# Antibody edits against a DUF302 domain-containing protein

The target is a DUF302 domain-containing protein from Pseudomonadota.

Target sequence: MRNLILAIILTFGGAMSAMADDIIKVNTNKSVQEALDALEAAVGNAGATVFARVDHAAGAEKVGLTIPANQVLIFGNPALGTPAMQIDPRAGLFLPLKVQAYEDETGQVWLAYEDPKETMDELDEVAKSPVIEKMRGALAKLTSVAAE

Starting antibody Fv, with VH and VL each numbered sequentially: VH: DVQLQESGPSLVKPSQTLSLTCSVTGDSITNRAWSWIRKFPGNRLEYMGFVTGVGLTDYNPSLKSRISITRDTSKNQYYLDLNSVTTEDTATYYCANKPGTYWGQGTLVTVSA VL: DIVLTQSPATLSVTPGNSVSLSCRASQSIYALLHWYQQKSHESPRLLIKYADIRVSGIPSRFSGSGSGTDFTLSINSVETEDFGMYFCQQVREEIRTFGGGTKLEIK

The two are predicted to dock like this:
């Protein structure tokens, strides 16, 4: 008697109707420091609060490693974030918003952020909410102003 | 006090390469991103492409096979080359910084046999 | 492709009156829209950035509003120097696009 092992190949037959980019980038001629300084000013002018600024290259140096300039600004406005968390408290995992400035291998500096529509896509009622478009618009405007 | 000025031929024959220069004064071209824009007869504006301060380029897809934007940092100039021109490329050509706060005065280029 | 539709194509106004110029985008561009003025024989002049930010040196009679797909340039008390072409430009994409323009002319 020969036992036949049937290998069931489960294929994911999901049609991806569109490829979405989770990371949005805007180029700038500013240095990383200048881009984040401009972003911090734009955040303040929009009536939002800066919670933290992280310097990853400085952090790398403390452990004896080197990376190109890389900083993150963490900021928010409860008028925008609280409605999302009222819909689903797990939205708090993805808030406050953050924007990175980094230098790539060619020396080009980018401002980058995660698209809230993509990062909170699994929170069905948050993803449908108008707050997502408000967050997307705020990020798009703040990064474009800072990149000038 | 940033100033831009276009220069180049005003008449180009079909199938030739249109070559323009933008001369920049008041800042180094390595400090900003720079664009080429053209205005057709009938007041239609077309954004052609840009070059960043470190030399990264991107082009309008409608022109991608024919356009090249280059620069010479020692002369503080950047350039437009548009290959294989036709009469439909007749336009006033502008150089500008990418945000659009500084523009050259424009140069009319006519493509005609 | 993001298409910008400006209306009206021509707007006739008596100096001293106020006007509004419309720009509609084929898809959301958030607030990523600029407004330019171009007078005869001049280069374009940036008036408004990011829908509502007036550029330094632009008179306060110019203002912009809107977000998403519908945008308005308002000119309160039009002056004779305001006549010319007005263009909107989307800046959501790195390769920008312009609207077809509105001609502001004396009535």
């Amino acid at each position: 008697m020969r036992n036949l092992i049937l290998a069931i190949i489960l294929t994911f037959g999901g049609a991806m109707s569109a490829m979405a980019d989770d990371i949005i980038k805007v180029n700038t001629n500013k240095s990383v420091q200048e881009a984040l300084d401009a972003l911090e000013a734009a955040v303040g002018n929009a009536g939002a609060t800066v919670f933290a600024r992280v310097d990853h290259a400085a952090g790398a140096e403390k452990v004896g490693l080197t990376i190109p300039a890389n900083q993150v600004l963490i900021f928010g406005n409860p008028a925008l974030g609280t409605p999302a968390m009222q819909i689903d408290p797990r939205a708090g995992l993805f808030l406050p918003l953050k924007v990175q400035a980094y230098e790539d291998e060619t020396g080009q500096v980018w401002l980058a952020y995660e698209d809230p529509k993509e990062t909170m896509d699994e929170l069905d009622e948050v993803a449908k909410s108008p707050v997502i478009e408000k967050m997307r618009g705020a990020l798009a405007k703040l990064t474009s102003v800072a990149a000038e | 006090d940033v100033q831009l000025q276009e220069s180049g031929p005003s008449l180009v024959k079909p199938s030739q390469t249109l070559s323009l220069t933008c001369s920049v004064t008041g800042d180094s071209i390595t400090n900003r991103a720079w664009s080429w824009i053209r205005k057709f007869p009938g007041n239609r504006l077309e954004y052609m492409g840009f070059v960043t301060g470190v030399g990264l380029t991107d082009y309008n897809p409608s022109l991608k096979s024919r356009i090249s934007i280059t620069r010479d940092t020692s002369k503080n100039q950047y350039y437009l080359d548009l290959n294989s021109v036709t009469t439909e490329d007749t336009a006033t050509y502008y150089c500008a910084n990418k945000p659009g706060t500084y523009w050259g005065q424009g140069t009319l280029v006519t493509v005609s046999a | 492709d993001i298409v910008l539709t400006q209306s009206p194509a021509t707007l006739s106004v008596t100096p001293g009156n106020s006007v509004s110029l419309s720009c509609r985008a084929s898809q959301s561009i958030y607030a990523l829209l600029h407004w330019y003025q171009q007078k005869s024989h001049e280069s374009p002049r940036l008036l408004i950035k990011y829908a509502d930010i007036r550029v330094s040196g632009i008179p306060s009679r110019f203002s912009g509003s809107g977000s998403g797909t519908d945008f308005t340039l308002s000119i309160n008390s039009v002056e004779t120097e305001d006549f010319g072409m007005y263009f909107c430009q989307q800046v959501r994409e790195e390769i920008r696009t312009f609207g077809g323009g509105t001609k502001l002319e004396i009535k």

All structures and binding effects described here come from computation, not measurement.

## Step 1: VL Y50→N

One would expect the VL Y50→N variant to bind far more weakly than the starting design, which remains the reference, or best design so far. In CDR-L2, the tyrosine lies against target K141, S144, V145 and E148, and hydrogen-bonds to E148 and the S144 backbone. With asparagine, no reliable pose emerges. Its short amide probably cannot cover the end of this helix as a ring does.

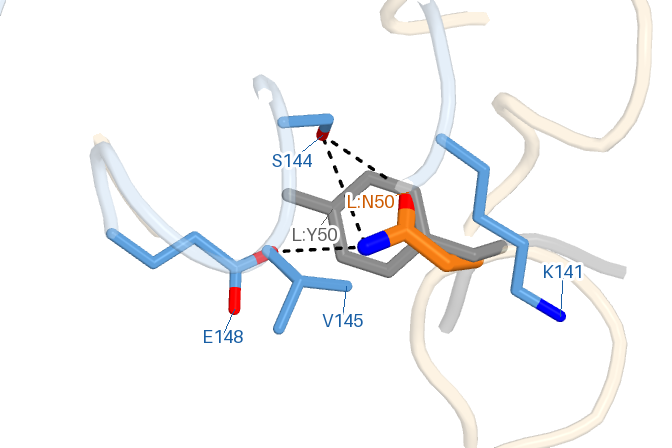
VL Y50→N beside target K141, S144, V145 and E148, with the old side chain gray, the new one orange and target residues blue. Each close-up shows one of several predicted models, with close polar atoms joined by dashes; the text counts only contacts that most of the models share.

## Step 2: VH T52→L + VL Y30→L

In the model, VH T52→L + VL Y30→L weakens binding, and the pair is dropped. VH L52 rests on target N27, giving up threonine's hydrogen bond and packing with Q108. VL L30 still meets target R136 but loses G137 and A140, small residues whose flat surface probably suits a ring better. Elsewhere, VL I53 reaches target K141 and VH L56 leaves target W110. Either edit could be responsible.

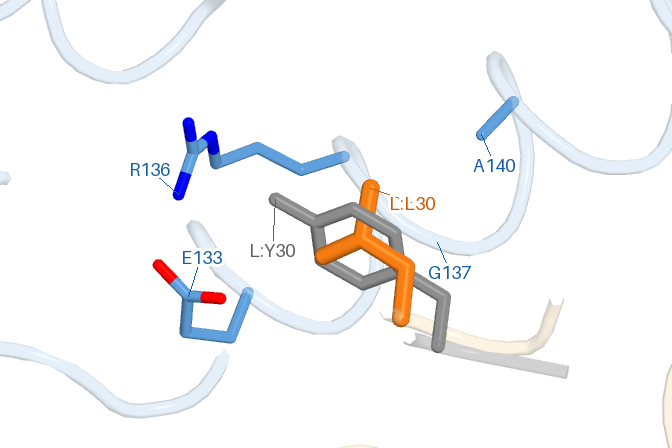
VL Y30→L beside target E133, R136, G137 and A140.

## Step 3: VH V54→Y

Following VH V54→Y, the complex shows improved predicted binding, and the variant becomes the reference. This CDR-H2 tyrosine keeps valine's contacts with target G107 and Q108, extends to N29 and V109, and hydrogen-bonds to the N29 backbone. VH L56 also gains target N27. The wider coverage apparently outweighs two losses at target K141: packing by VL Y50 and a salt bridge from VL D52.

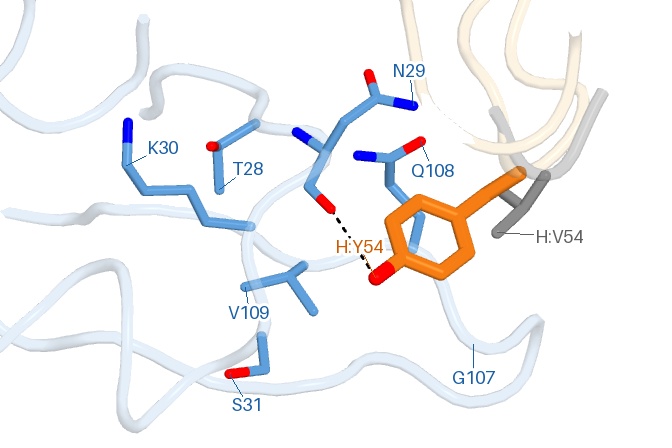
VH V54→Y among target N29, K30, G107, Q108 and V109.

## Step 4: VL Y30→W + VL Y50→L + VL E94→Y

Against the reference, VL Y30→W + VL Y50→L + VL E94→Y is predicted to give a far poorer binder, and is discarded. The old residues engage, respectively, the target helix around G137, its end around S144, and N27. The variant has no dependable pose, so its contacts cannot apportion the damage. Losing the VL Y50 ring is a plausible cause, given step 1.

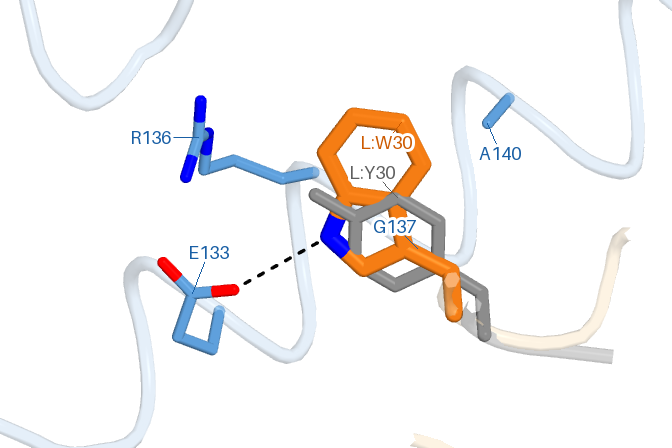
VL Y30→W near target E133, R136, G137 and A140.

## Step 5: VH T52→V

The VH T52→V variant would be expected to bind more weakly, so the reference stands. Valine resembles threonine in shape but lacks its hydroxyl. The hydrogen bond to target Q108 disappears, leaving only glancing contact with N27, T28, N29 and Q108. Nearby, VH Y54 loses target V109 and its bond to N29, while VH L56 loses target Q108. The restored salt bridge from VL D52 to target K141 seems too little to offset this loosening of CDR-H2.

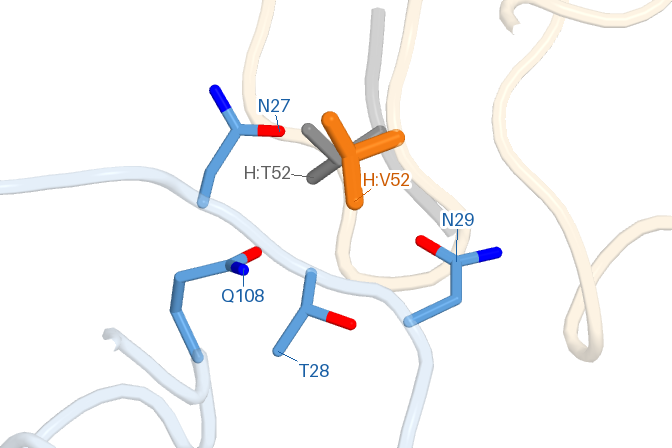
VH T52→V beside target N27, T28, N29 and Q108.

## Step 6: VH K98→R + VL Y30→W + VL I53→Q

As modelled, VH K98→R + VL Y30→W + VL I53→Q tightens binding, and all three edits enter the reference. VL W30 retains packing on target R136, G137 and A140 and adds a hydrogen bond to E133, a natural partner for an indole NH. VH R98 bonds to target N27 as lysine does, and VL Q53 only grazes target K141. VL Y50 regains target K141 and adds a bond to S144. Tryptophan offers an attractive explanation, but no variant isolates it.

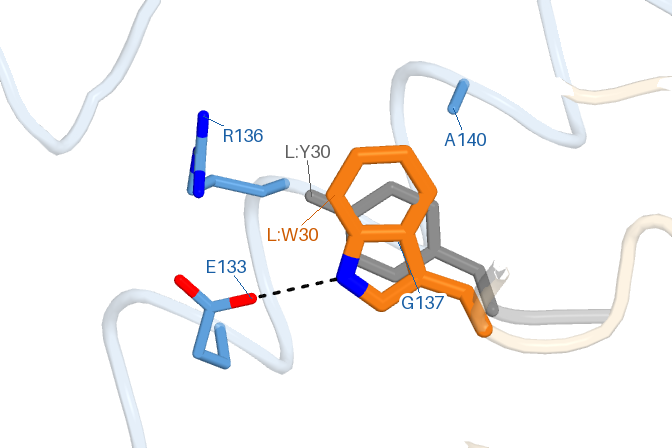
VL Y30→W alongside target E133, R136, G137 and A140.

## Step 7: VH A33→V + VH G53→V + VH Y54→D

After VH A33→V + VH G53→V + VH Y54→D, computed binding is severely impaired, and the reference stays. All three old residues meet target N29: the alanine lightly, the glycine through a backbone hydrogen bond, and the tyrosine through packing and hydrogen bonding. The variant finds no convincing pose. The valines may crowd this loop, while aspartate removes a broad packing surface.

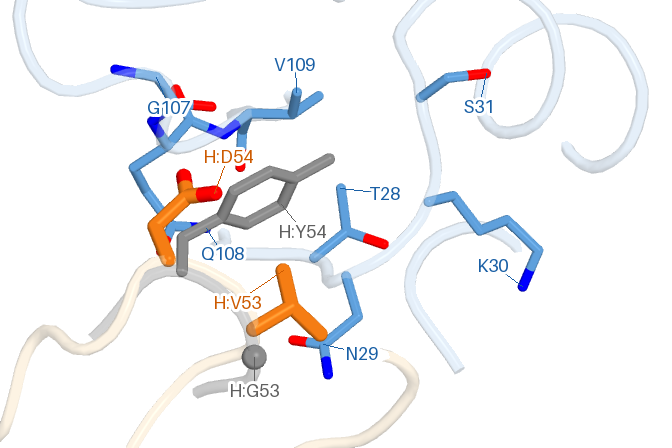
VH Y54→D + VH G53→V, laid onto the reference pose near target N29, K30, Q108 and V109.

## Step 8: VH Y54→R + VH L56→G

VH Y54→R + VH L56→G is predicted to leave a much poorer binder than the reference, and is not kept. Arginine touches target V109 and bonds to the N29 and G107 backbones, but lacks the rest of tyrosine's packing. Glycine gives up leucine's hold on target N27, Q108 and W110. Bonds from VH R32 to target N29 and VH R98 to target N27 also vanish. Arginine's polar contacts appear insufficient to cover these losses.

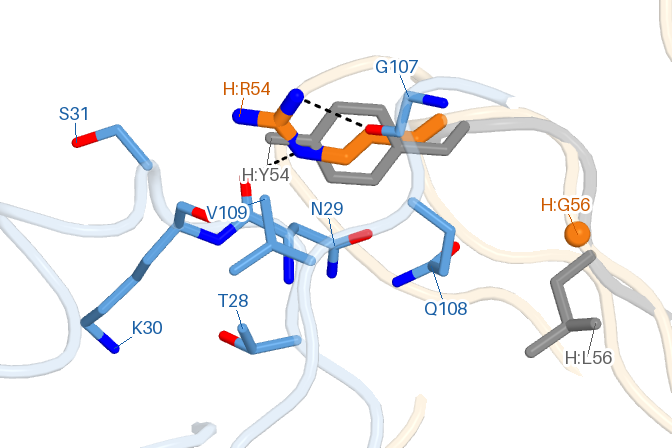
VH Y54→R + VH L56→G near target N29, G107, Q108 and V109.

## Step 9: VH Y54→D + VH R98→K

One would expect far weaker binding from VH Y54→D + VH R98→K, and the reference is retained. Aspartate packs only against target Q108 and loses tyrosine's bonds to the N29 and K30 backbones. VH K98 makes no lasting contact, and hydrogen bonds from VH T52, VL Y50 and VL E94 disappear too. Since lysine reaches target N27 in earlier designs, aspartate is the likelier culprit, though the edits are not separated.

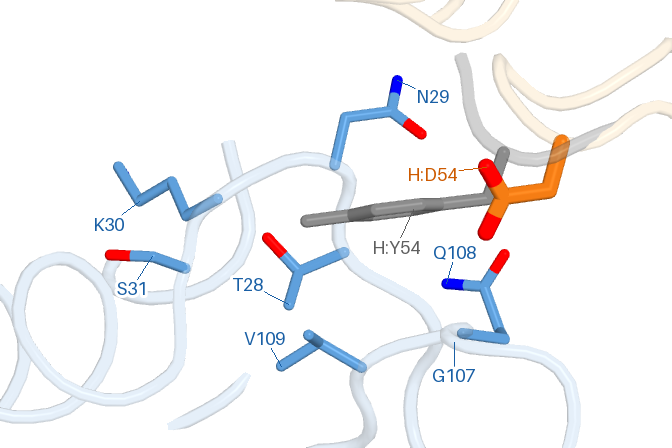
VH Y54→D beside target N29, K30, G107 and Q108.

## Step 10: VH F50→Q + VL Y50→W

In the calculation, VH F50→Q + VL Y50→W leaves affinity about the same, and the reference stays. Both old and new side chains at VH 50 merely brush target N27. VL W50 covers the same target residues as tyrosine and still bonds to S144, though no longer to E148. Together with step 1, this suggests that aromatic coverage matters more than that particular bond.

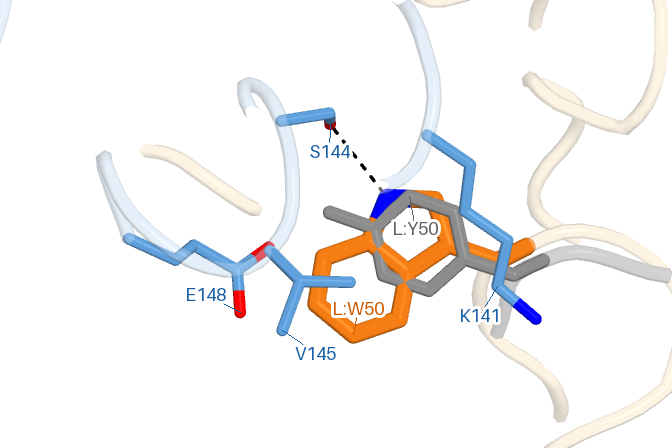
VL Y50→W beside target K141, S144, V145 and E148.

## Step 11: VH T30→A

Following VH T30→A, predicted binding is essentially unchanged, and the edit is not adopted. This CDR-H1 threonine only skims target N29. In the variant, VH A30 and VH A33 both form backbone hydrogen bonds to that residue. The contacts do not explain why these bring no clear gain.

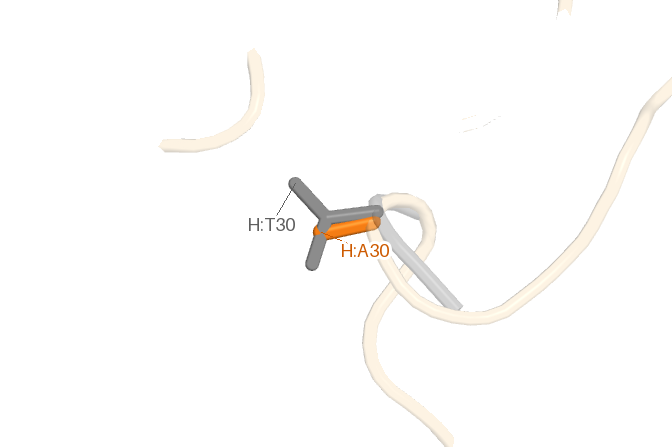
VH T30→A, with no target residue close enough to be drawn.

## Step 12: VH R98→T + VL E94→I

Against the reference, VH R98→T + VL E94→I is predicted to yield a far poorer binder, and is set aside. The old residues, from CDR-H3 and CDR-L3, both hydrogen-bond to target N27. The variant cannot be placed with confidence. Threonine is probably too short to reach, and isoleucine's side chain cannot form a hydrogen bond.

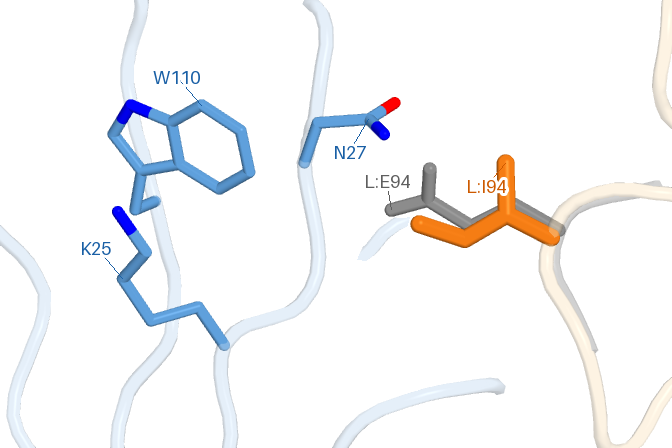
VL E94→I, laid onto the reference pose near target K25, N27 and W110.

## Step 13: VH T52→V + VH Y54→V

The VH T52→V + VH Y54→V variant would be expected to bind more tightly, and it becomes the reference. VH V52 trades threonine's bond to target Q108 for packing against N27, T28 and N29. VH V54 covers less than tyrosine, but meets target G107 and Q108 and makes a backbone bond to Q108. Backbone bonding to target N29 passes from VH R32 and VH G53 to VH N31.

Earlier comparisons favor threonine at VH 52 and tyrosine at VH 54 over valine, one position at a time. Perhaps a smaller neighbor lets VH V52 settle closer, although the edits from step 6 also change the background.

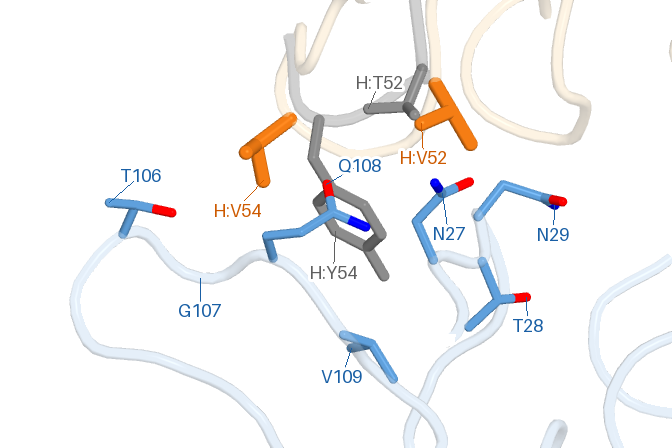
VH Y54→V + VH T52→V among target N27, T28, N29, G107 and Q108.

## Step 14: VH G53→N + VH L56→I

In the model, VH G53→N + VH L56→I greatly weakens binding, and neither edit is kept. The glycine lightly touches target T28, N29 and Q108, while the leucine lies against N27, Q108 and W110. No trustworthy pose results from the edits. Asparagine may lack room, or isoleucine's branch near the backbone may spoil the fit.

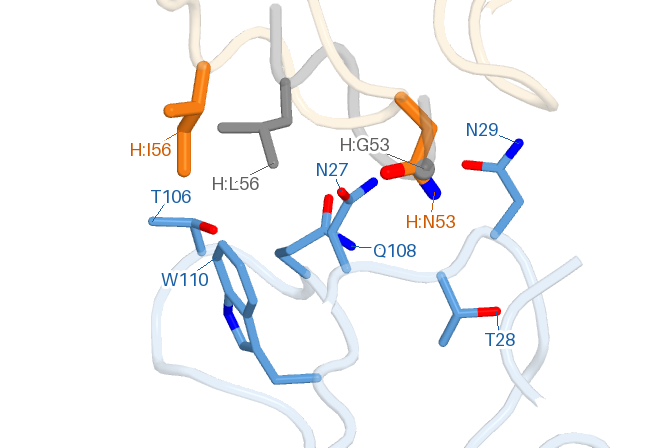
VH G53→N + VH L56→I near target N27, N29, Q108 and W110.

## Step 15: VH G53→R + VH R98→K + VL L32→F

With VH G53→R + VH R98→K + VL L32→F, computed binding falls sharply, and the reference holds. In the reference, VH R98 bonds to target N27 and VL L32 sits against target A140 and K141. The variant's placement is too uncertain to compare contacts. Crowding by the new arginine or phenylalanine is plausible, as is loss of the N27 bond.

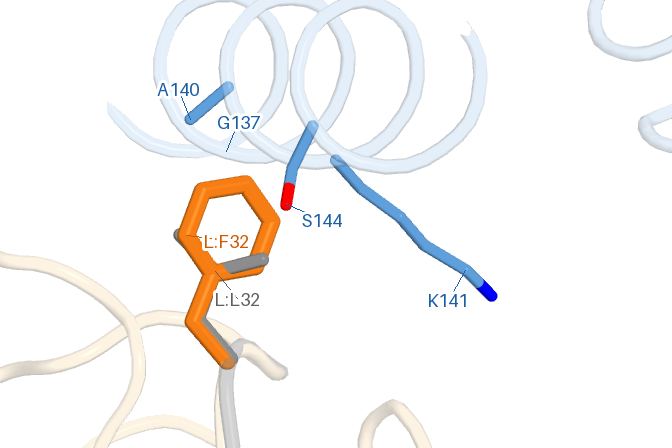
VL L32→F, laid onto the reference pose near target G137, A140, K141 and S144.

## Step 16: VH N31→Y + VH F50→Y + VL D52→E

VH N31→Y + VH F50→Y + VL D52→E is predicted to make a much poorer binder than the reference, and is dropped. Beforehand, VH N31 makes a backbone bond to target N29, VH F50 presses against target N27, and VL D52 has no persistent contact. The variant lacks a reliable pose, leaving the cause open, though either tyrosine could disturb the fit around target N27 and N29.

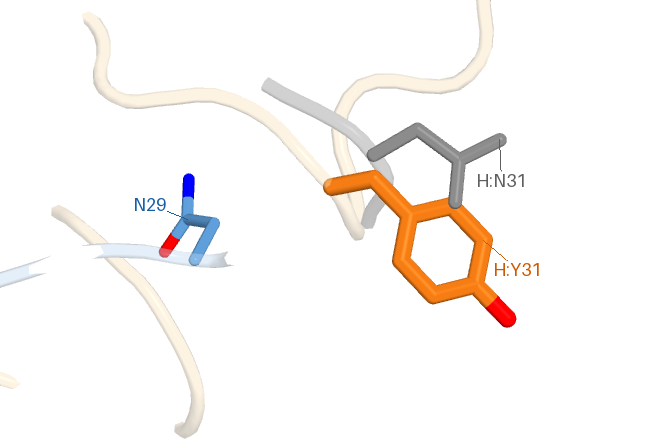
VH N31→Y beside target N29.

## The resulting design

The best design overall comes from step 13 and is predicted to bind far better than the start, with a confidently modelled interface. It carries VH T52→V + VH K98→R + VL Y30→W + VL I53→Q.

Final sequence: VH: DVQLQESGPSLVKPSQTLSLTCSVTGDSITNRAWSWIRKFPGNRLEYMGFVVGVGLTDYNPSLKSRISITRDTSKNQYYLDLNSVTTEDTATYYCANRPGTYWGQGTLVTVSA VL: DIVLTQSPATLSVTPGNSVSLSCRASQSIWALLHWYQQKSHESPRLLIKYADQRVSGIPSRFSGSGSGTDFTLSINSVETEDFGMYFCQQVREEIRTFGGGTKLEIK

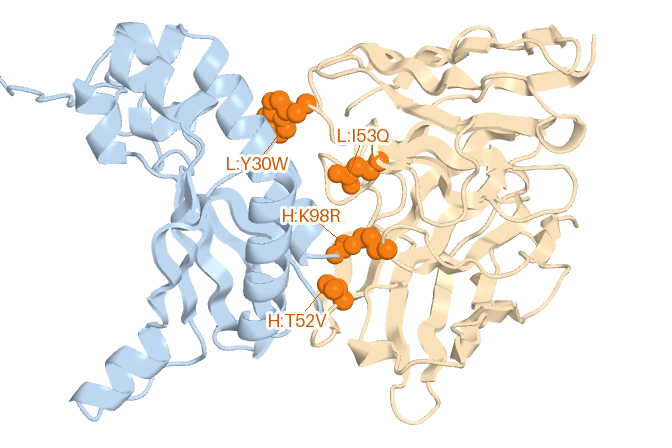
The whole final complex, with the target pale blue, the binder pale orange and side chains that differ from the start as orange spheres.

## What this target wants from a binder

Along the target helix, the predictions favor aromatic side chains. Tryptophan at VL 30 covers target R136, G137 and A140 while bonding to E133. Tyrosine at VL 50, or apparently tryptophan, covers target K141, S144, V145 and E148. VL L32 packs between the rings, and target E148 also receives a salt bridge from VL K49 and packing from VH P99.

Around target N27, N29 and Q108, they favor compact hydrophobic packing supported by polar partners: valines at VH 52 and 54, leucine at VH 56, and hydrogen bonds to target N27 from VH R98 and VL E94. VH 52 and 54 are best chosen together, since the preference at one appears to depend on the other.

The predictions argue against removing the ring at VL 50, adding a side chain at VH G53, placing a charge at VH 54, replacing VH L56, or stripping target N27 of its polar partners. Apart from VL Y50→N, these warnings rest on combined edits, so the share of each position remains an inference.